Interface variants of a minibinder against a Fictibacillus sporulation protein

The starting design is an 85-residue minibinder that rests three helices and a loop against a sporulation protein from Fictibacillus. It covers the target's N-terminal helix and neighbouring loops.

Target sequence, possibly a single domain: MLKKCMSLFKLGQATIDLKLDSYELKPGENVNGFFLLKGRWMKQIIKRLECDLIVQNQEDKTERMIESVTTIYMSKELTPDGSIEIPMSYQLPDDLISSSPTVTYRLQTRLICDKSRCVDHDEITICG

Starting design: SAEVAAIRAWYAQLSEEDLGGLRNFLRRQINRYRRRHGLPPEGEDEGGAEDEDYPPLNEEDFRLFQLFFPLAQAELDRKRRAANQ

Structure prediction before any mutation:
């Protein structure tokens, strides 16, 4: 009972979401979008945003980081009612193999604040 | 009860600012639930739309929030009185 309530309160902390212009992409393509950072109930100082390109083998669930998409260091206040948009542009590697039932790709975004961390996952499809 | 005592101890550890934010968040989620069920909001807070990426409360969680909201308000009042002395 109390443990469930504490988990619900933690979901009410800051959030990060990556919004892409397209989720179906080709190797070597430039990916555009923005990160949306929102406060919830606790004031936070944003320290770092990290976004990585991850490939996963669906048969054994192993993962590998292909490369860092971006790392942004900052010292910026995120208030409970506040939001921050950070533009993102990234060129995919030329040598990516296409997505398949066994090979999947995602962008993993981590927001590191003074009082919390949060993670966002965005699956993308590599065609072609 | 032991759960009420535990939540009060946790509230006491929060800063006045953070507890105030939590109290407002609890009110917003309670009112979001009330709106979804055709009930008027409590108080003057009209939250909800800003929290659409937060899971809506089920009935069990709503009852817990209703239990813990007045405890947060009471502790916030105590912290504010102490700060004014």
């Amino acid at each position: 009972m109390l443990k469930k309530c504490m988990s619900l309160f933690k979901l009410g902390q800051a959030t990060i979401d990556l919004k892409l212009d397209s989720y179906e992409l080709k190797p070597g393509e430039n990916v555009n979008g923005f990160f949306l950072l929102k406060g919830r109930w606790m004031k936070q100082i944003i320290k770092r945003l990290e976004c990585d390109l991850i490939v996963q083998n669906q048969e054994d669930k192993t993962e590998r980081m292909i490369e860092s998409v971006t790392t942004i260091y900052m010292s910026k206040e995120l208030t409970p009612d506040g939001s921050i948009e950070i533009p993102m542009s990234y060129q995919l590697p030329d040598d990516l193999i296409s997505s398949s039932p066994t090979v999947t790709y995602r962008l993993q975004t981590r927001l590191i604040c003074d009082k919390s961390r949060c993670v966002d996952h965005d699956e993308i499809t590599i065609c072609g | 009860s032991a759960e009420v005592a535990a939540i009060r101890a946790w509230y006491a550890q929060l800063s006045e600012e953070d507890l105030g934010g939590l109290r407002n968040f609890l009110r917003r989620q309670i009112n979001r639930y009330r709106r979804r069920h055709g009930l008027p909001p409590e108080g003057e807070d009209e939250g909800g739309a800003e929290d659409e990426d937060y899971p809506p409360l089920n009935e069990e969680d709503f009852r817990l929030f209703q239990l813990f909201f007045p405890l947060a308000q009471a502790e916030l009042d105590r912290k504010r009185r102490a700060a004014n002395q």

The binder's W10, L22, F25, L26 and F65 form a hydrophobic surface over a target patch that includes L8, F9 and W41, while its L64 and F68 meet target M1 and C5. Salt bridges surround this core, joining binder E17 to target K43, D18 to target K115, D53 to target R40, and both E60 and D61 to target K4.

Every structure here is computed, and every binding outcome is inferred from those structures, with nothing measured. Each round mutates the best binder so far, the incumbent, and is compared with it.

1. E3D leaves predicted binding about the same. The shorter acid in helix 1 rests against target M1 as the glutamate does, so the extra length appears unimportant. The starting design remains the incumbent.

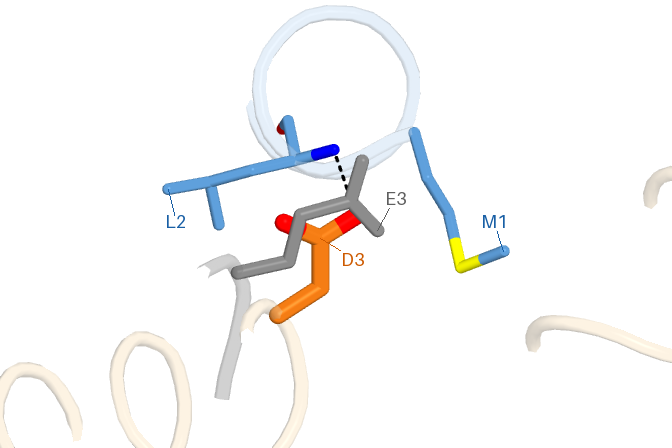
Binder mutation E3D beside target M1 and L2, with the old side chain in gray, the new one in orange and target residues in blue. Throughout, dashed lines are the polar contacts of just the one model drawn; a bond that most other predictions lack is treated as absent in the text.

2. With D18N and L64D, predicted binding is stronger. In helix 2, N18 gives up the salt bridge to target K115 but adds contact with target W41 and a hydrogen bond to the backbone of target K43. In helix 3, position 64 leaves target M1 and replaces binder D61 as a salt-bridge partner of target K4. Either exchange could account for the gain, and both are carried forward.

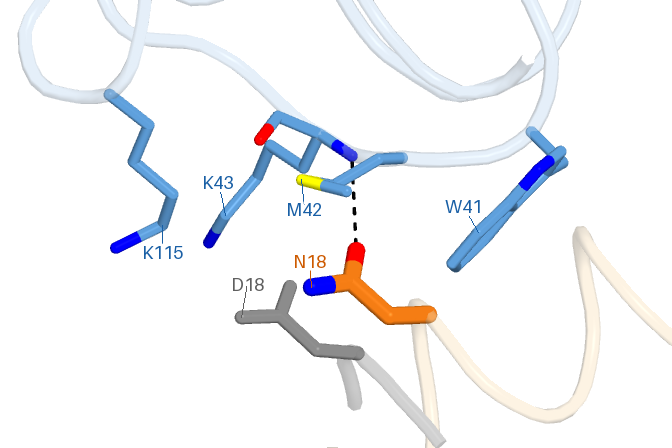
D18N with target W41, M42, K43 and K115.

3. Y54F and F68M together make little difference to predicted binding. Loop residue 54 touches target L11 with or without its hydroxyl. In helix 3, methionine keeps the contact with target L8 but loses target K4, which pairs again with binder D61. Neither mutation is kept.

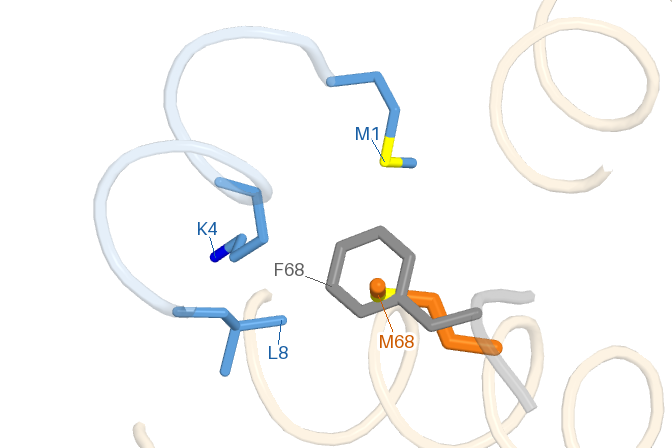
F68M near target M1, K4 and L8.

4. Predicted binding is weaker after W10R and Y54F. The helix 1 tryptophan spans target C5, L8, F9 and W41, whereas arginine reaches only target M6 and F9. Since F54 keeps its contact and is tolerated in round 3, the likelier cause is a charge replacing a broad ring on a hydrophobic patch. The incumbent stands.

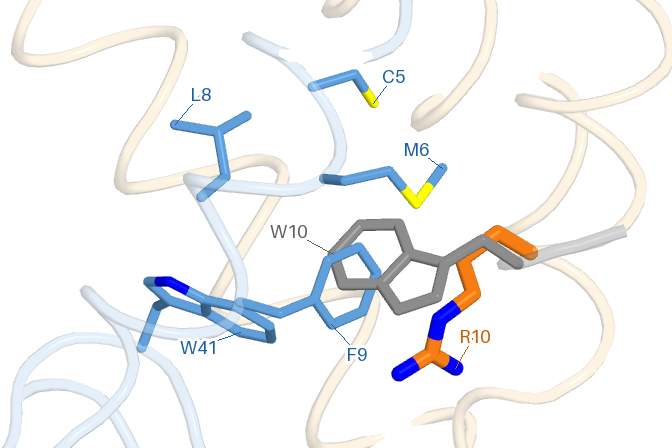
W10R among target C5, M6, L8, F9 and W41.

5. D53E with F62Y leaves predicted binding essentially unchanged. The longer loop acid retains the salt bridge to target R40 and adds one to target K38, while position 62 in helix 3 makes no lasting contact in either form. An exposed ion pair may barely repay the cost of displacing water. The variant is set aside.

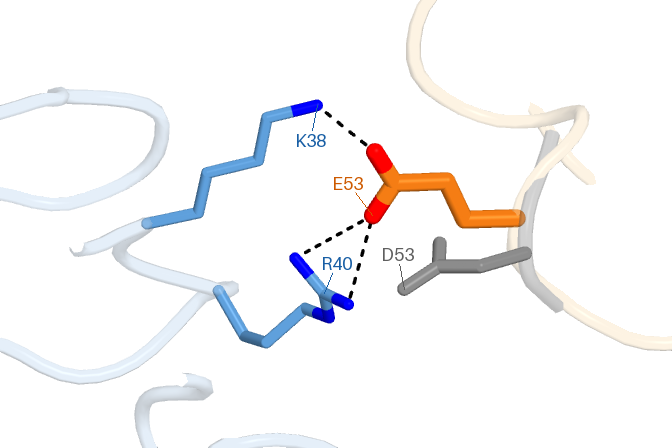
D53E beside target K38 and R40.

6. N18A and F65I give weaker predicted binding. Alanine cannot form the side-chain hydrogen bond to target K43, and in a shifted pose it meets target F9 instead of W41 and M42. Binder I65 still touches target L8, but binder W10 loses target L8 and W41. Either mutation might cause the shift, and both are dropped.

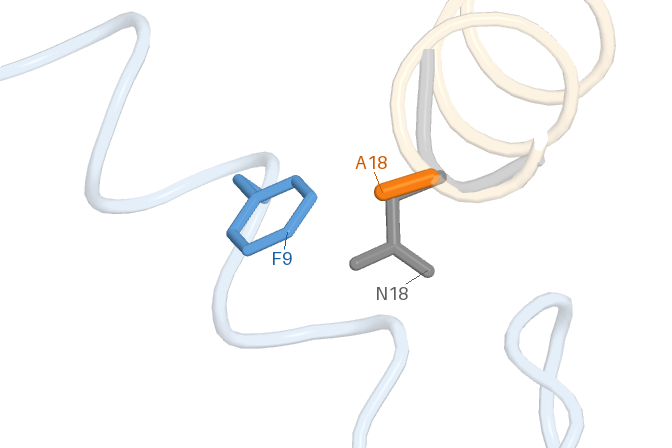
N18A near target F9, with the old binder laid onto the new pose.

7. For A6I, predicted binding is level with the incumbent's. Isoleucine extends from helix 1 to target M1, which alanine does not consistently reach. This peripheral contact seems to be worth little alone, and the incumbent is retained.

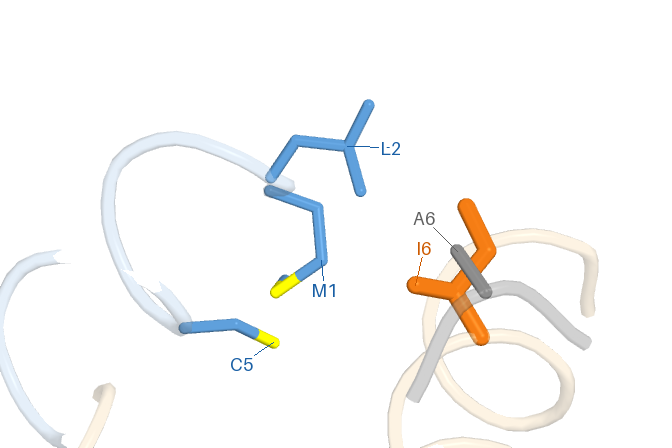
A6I with target M1, L2 and C5.

8. N18H and R28D make predicted binding far weaker. In the incumbent, these helix 2 positions supply the hydrogen bond to target K43 and a salt bridge to target D81. The variant cannot be placed reliably, so its contacts are unknown. Repulsion between binder D28 and target D81 is plausible, as is a poor fit of histidine. Both mutations are discarded.

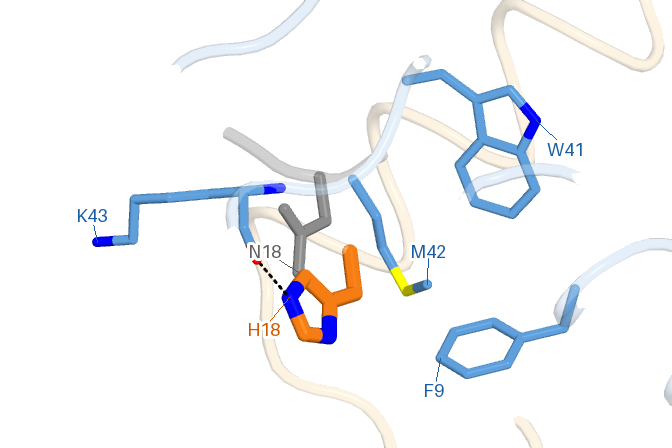
N18H with target F9, W41, M42 and K43.

9. Combining L14W with Y54F yields weaker predicted binding. The larger loop residue at 14 touches target F9 as well as W41, and binder F54 stays on target L11. However, binder W10 loses target L8 and W41, and binder F25 loses target L11, suggesting that the new tryptophan crowds the existing core. The incumbent holds.

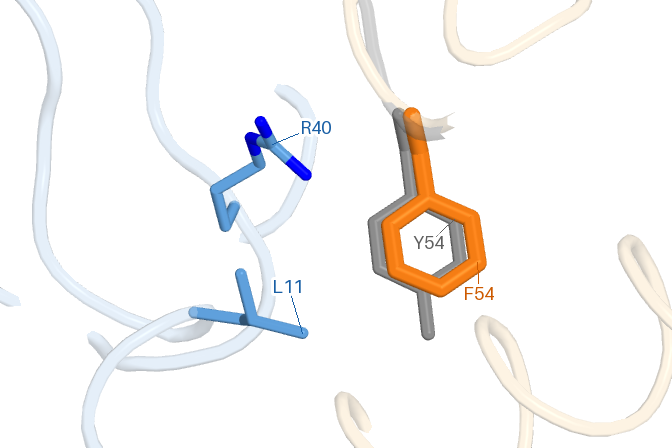
Y54F beside target L11 and R40.

10. F65Y alone makes predicted binding stronger and is carried forward. Both rings lie against target L8 from helix 3, and no hydrogen bond to the target appears for the hydroxyl. Elsewhere, binder E17 approaches the like-charged target E77, which is unlikely to help. The contacts do not explain this gain.

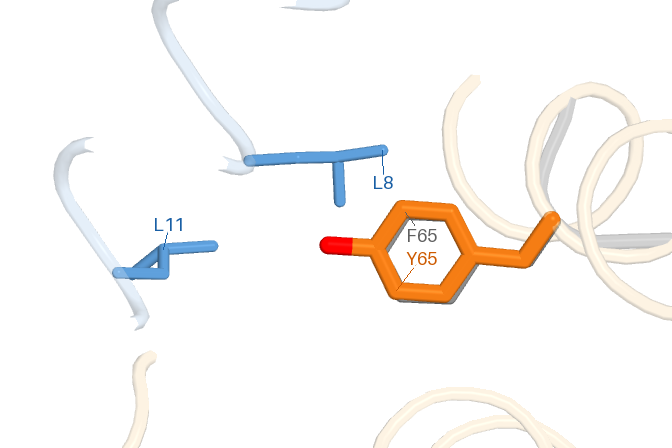
F65Y near target L8 and L11.

11. With Y54E and D64L, predicted binding is weaker. Binder Y54, which now lies against target R40, gives way to a salt bridge with that arginine, while binder D53 loses its bridge to target K38. Leucine at 64 still touches target K4 but cannot pair with its charge. Losing either the ring or the ion pairs could be responsible, and the incumbent stays.

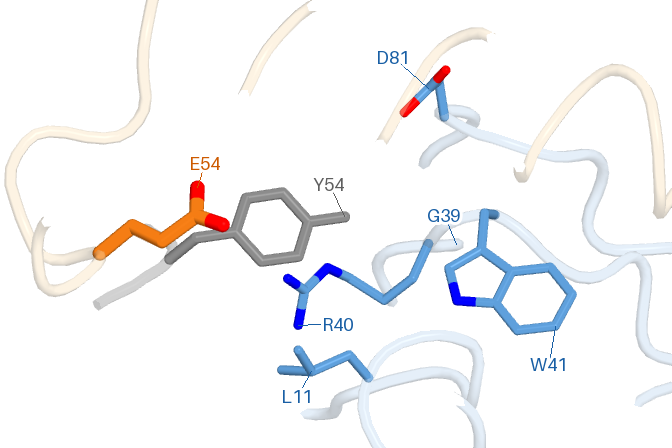
Y54E among target L11, G39, R40, W41 and D81.

12. A6I and F25Y produce stronger predicted binding. Isoleucine engages target M1 and L2, where alanine only grazes the methionine. In helix 2, the ring at 25 keeps target W41 and trades target L11 for L8. The binder loop also gains hydrogen bonds, from the D53 backbone to target R40 and from Y54 to the backbone of target W41. The neutral result of round 7 points toward F25Y, although that test uses an earlier incumbent. Both mutations are adopted.

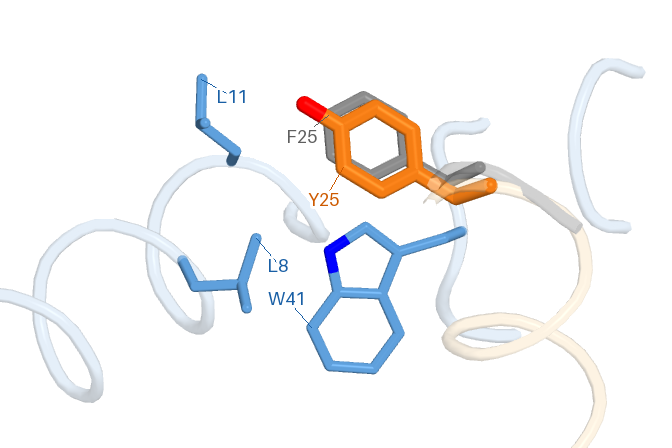
F25Y with target L8, L11 and W41.

13. Predicted binding becomes weaker with L22V and F68I. Valine in helix 2 keeps target W41 but falls short of target L8. Binder F68 covers target M1, K4, C5 and L8, of which isoleucine retains only M1. Both smaller, beta-branched side chains probably leave the core underfilled, and neither is retained.

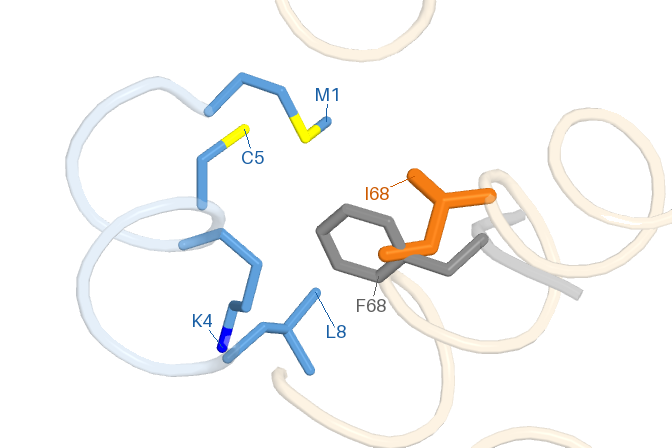
F68I beside target M1, K4, C5 and L8.

14. N18D and E50N lead to stronger predicted binding. Aspartate restores the salt bridge to target K115 while keeping the hydrogen bond to target K43. In the binder loop, N50 removes a negative charge beside target D81 and hydrogen-bonds to the backbone of target G39, P80 and G82, although binder Y54 loses a hydrogen bond to target D81. Both mutations plausibly contribute, and the variant becomes the incumbent.

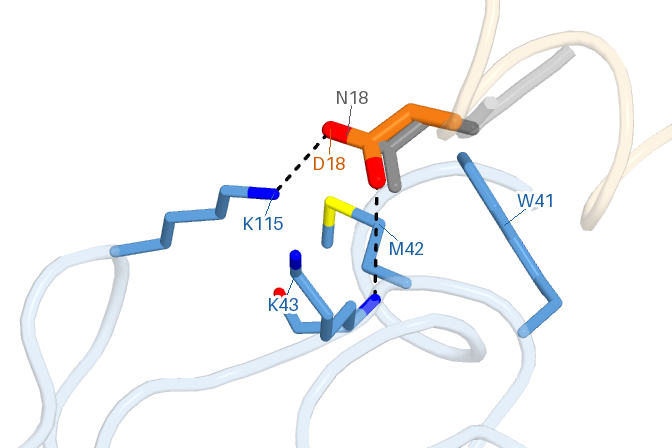
N18D with target W41, M42, K43 and K115.

15. G21W paired with F68V results in weaker predicted binding. Tryptophan reaches from helix 2 to target W41 and P80, where glycine makes scant contact, but valine at 68 has no stable hold on the target. Binder L22 and Y25 also lose target L8. The added ring apparently cannot offset these losses and may contribute to them, so the incumbent remains.

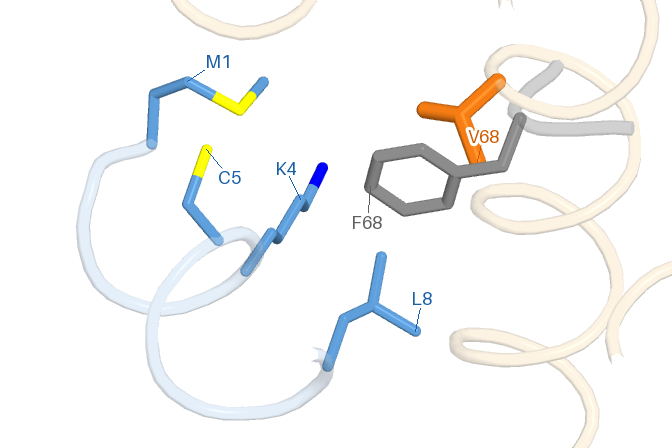
F68V near target M1, K4, C5 and L8.

16. After W10Q and Y54D, predicted binding is weaker. Glutamine merely brushes target C5 and F9, giving up the tryptophan's broad coverage. Aspartate at 54 pairs with target R40 but forfeits the tyrosine's packing and its hydrogen bond to the backbone of target W41. Both lost rings may matter, and the variant is dropped.

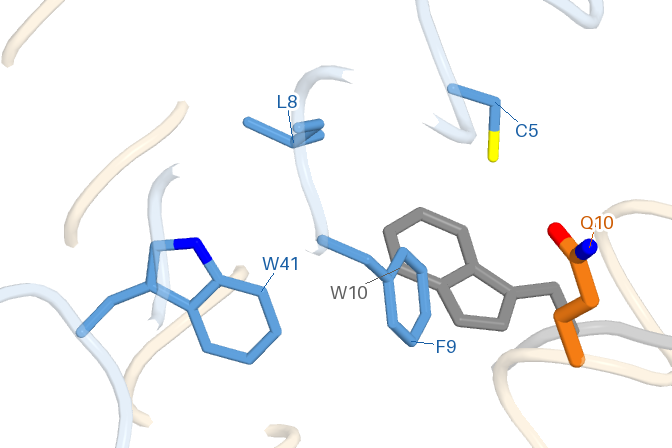
W10Q among target C5, L8, F9 and W41.

17. D18N with Y54E makes predicted binding weaker. Asparagine loses the salt bridge to target K115, while glutamate exchanges the tyrosine's contacts for a bridge to target R40. Binder N50, D53 and P55 also lose contacts, suggesting that Y54 helps seat the loop. D18N is part of the gain in round 2, so its own effect remains uncertain. The incumbent is unchanged.

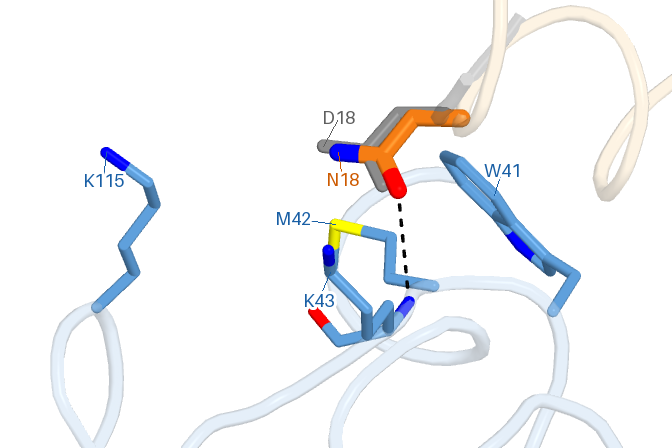
D18N beside target W41, M42, K43 and K115.

18. I7F and A49Y give weaker predicted binding. In helix 1, phenylalanine leaves target M1 and only skims target C5 and L8. The loop tyrosine reaches target W41 and P80, where alanine just grazes target D81. Meanwhile binder L22 and L26 lose target L8, and binder R28 loses its bridge to target D81. The added bulk seems to displace better contacts, and neither mutation is kept.

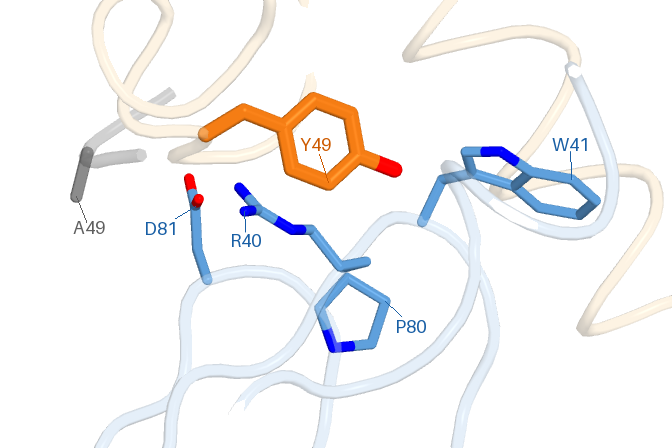
A49Y near target R40, W41, P80 and D81, with the old binder laid onto the new pose.

The best design is the incumbent from round 14, whose modelled interface is confident and whose predicted binding is far stronger than the starting design's. It carries A6I, F25Y, E50N, L64D and F65Y, with position 18 returned to aspartate.

Final design: SAEVAIIRAWYAQLSEEDLGGLRNYLRRQINRYRRRHGLPPEGEDEGGANDEDYPPLNEEDFRDYQLFFPLAQAELDRKRRAANQ

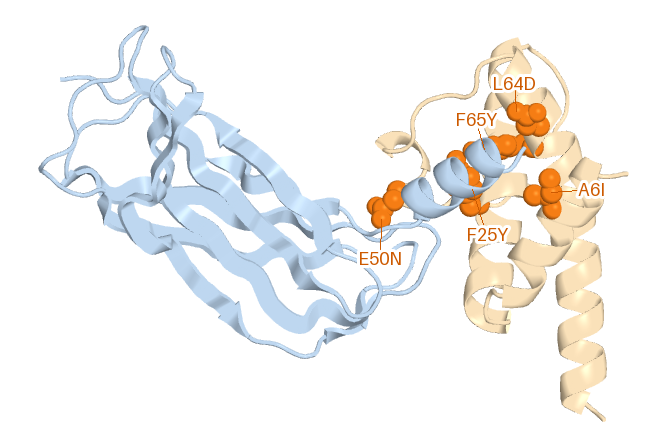
The final complex, with the target in pale blue, the binder in pale orange and side chains that differ from the start as orange spheres.

The predictions favor a closely fitted hydrophobic core around target L8 and W41. On the binder, this means broad aromatic rings at W10 and F68, tyrosines at 25 and 65, and leucines at 22 and 26, with I6 and I7 covering target M1. Around the core they favor complementary charges: binder E60 and D64 facing target K4, E17 facing target K43, D18 facing target K115, and R28 facing target D81. In the binder loop, the preferred designs have a neutral amide at 50 and tyrosine at 54, both hydrogen-bonded to the target backbone. Most of these preferences rest on paired mutations or modelled contacts, since only F65Y improves the design in isolation.

The predictions disfavor variants with polar replacements for binder W10, small branched residues at 68, or acids at 28 or 54. Variants with large aromatic residues at binder positions 7, 14, 21 or 49 also fare worse, and each loses existing contacts with target L8. Against this target, an added contact appears to be worth little if it unsettles the core.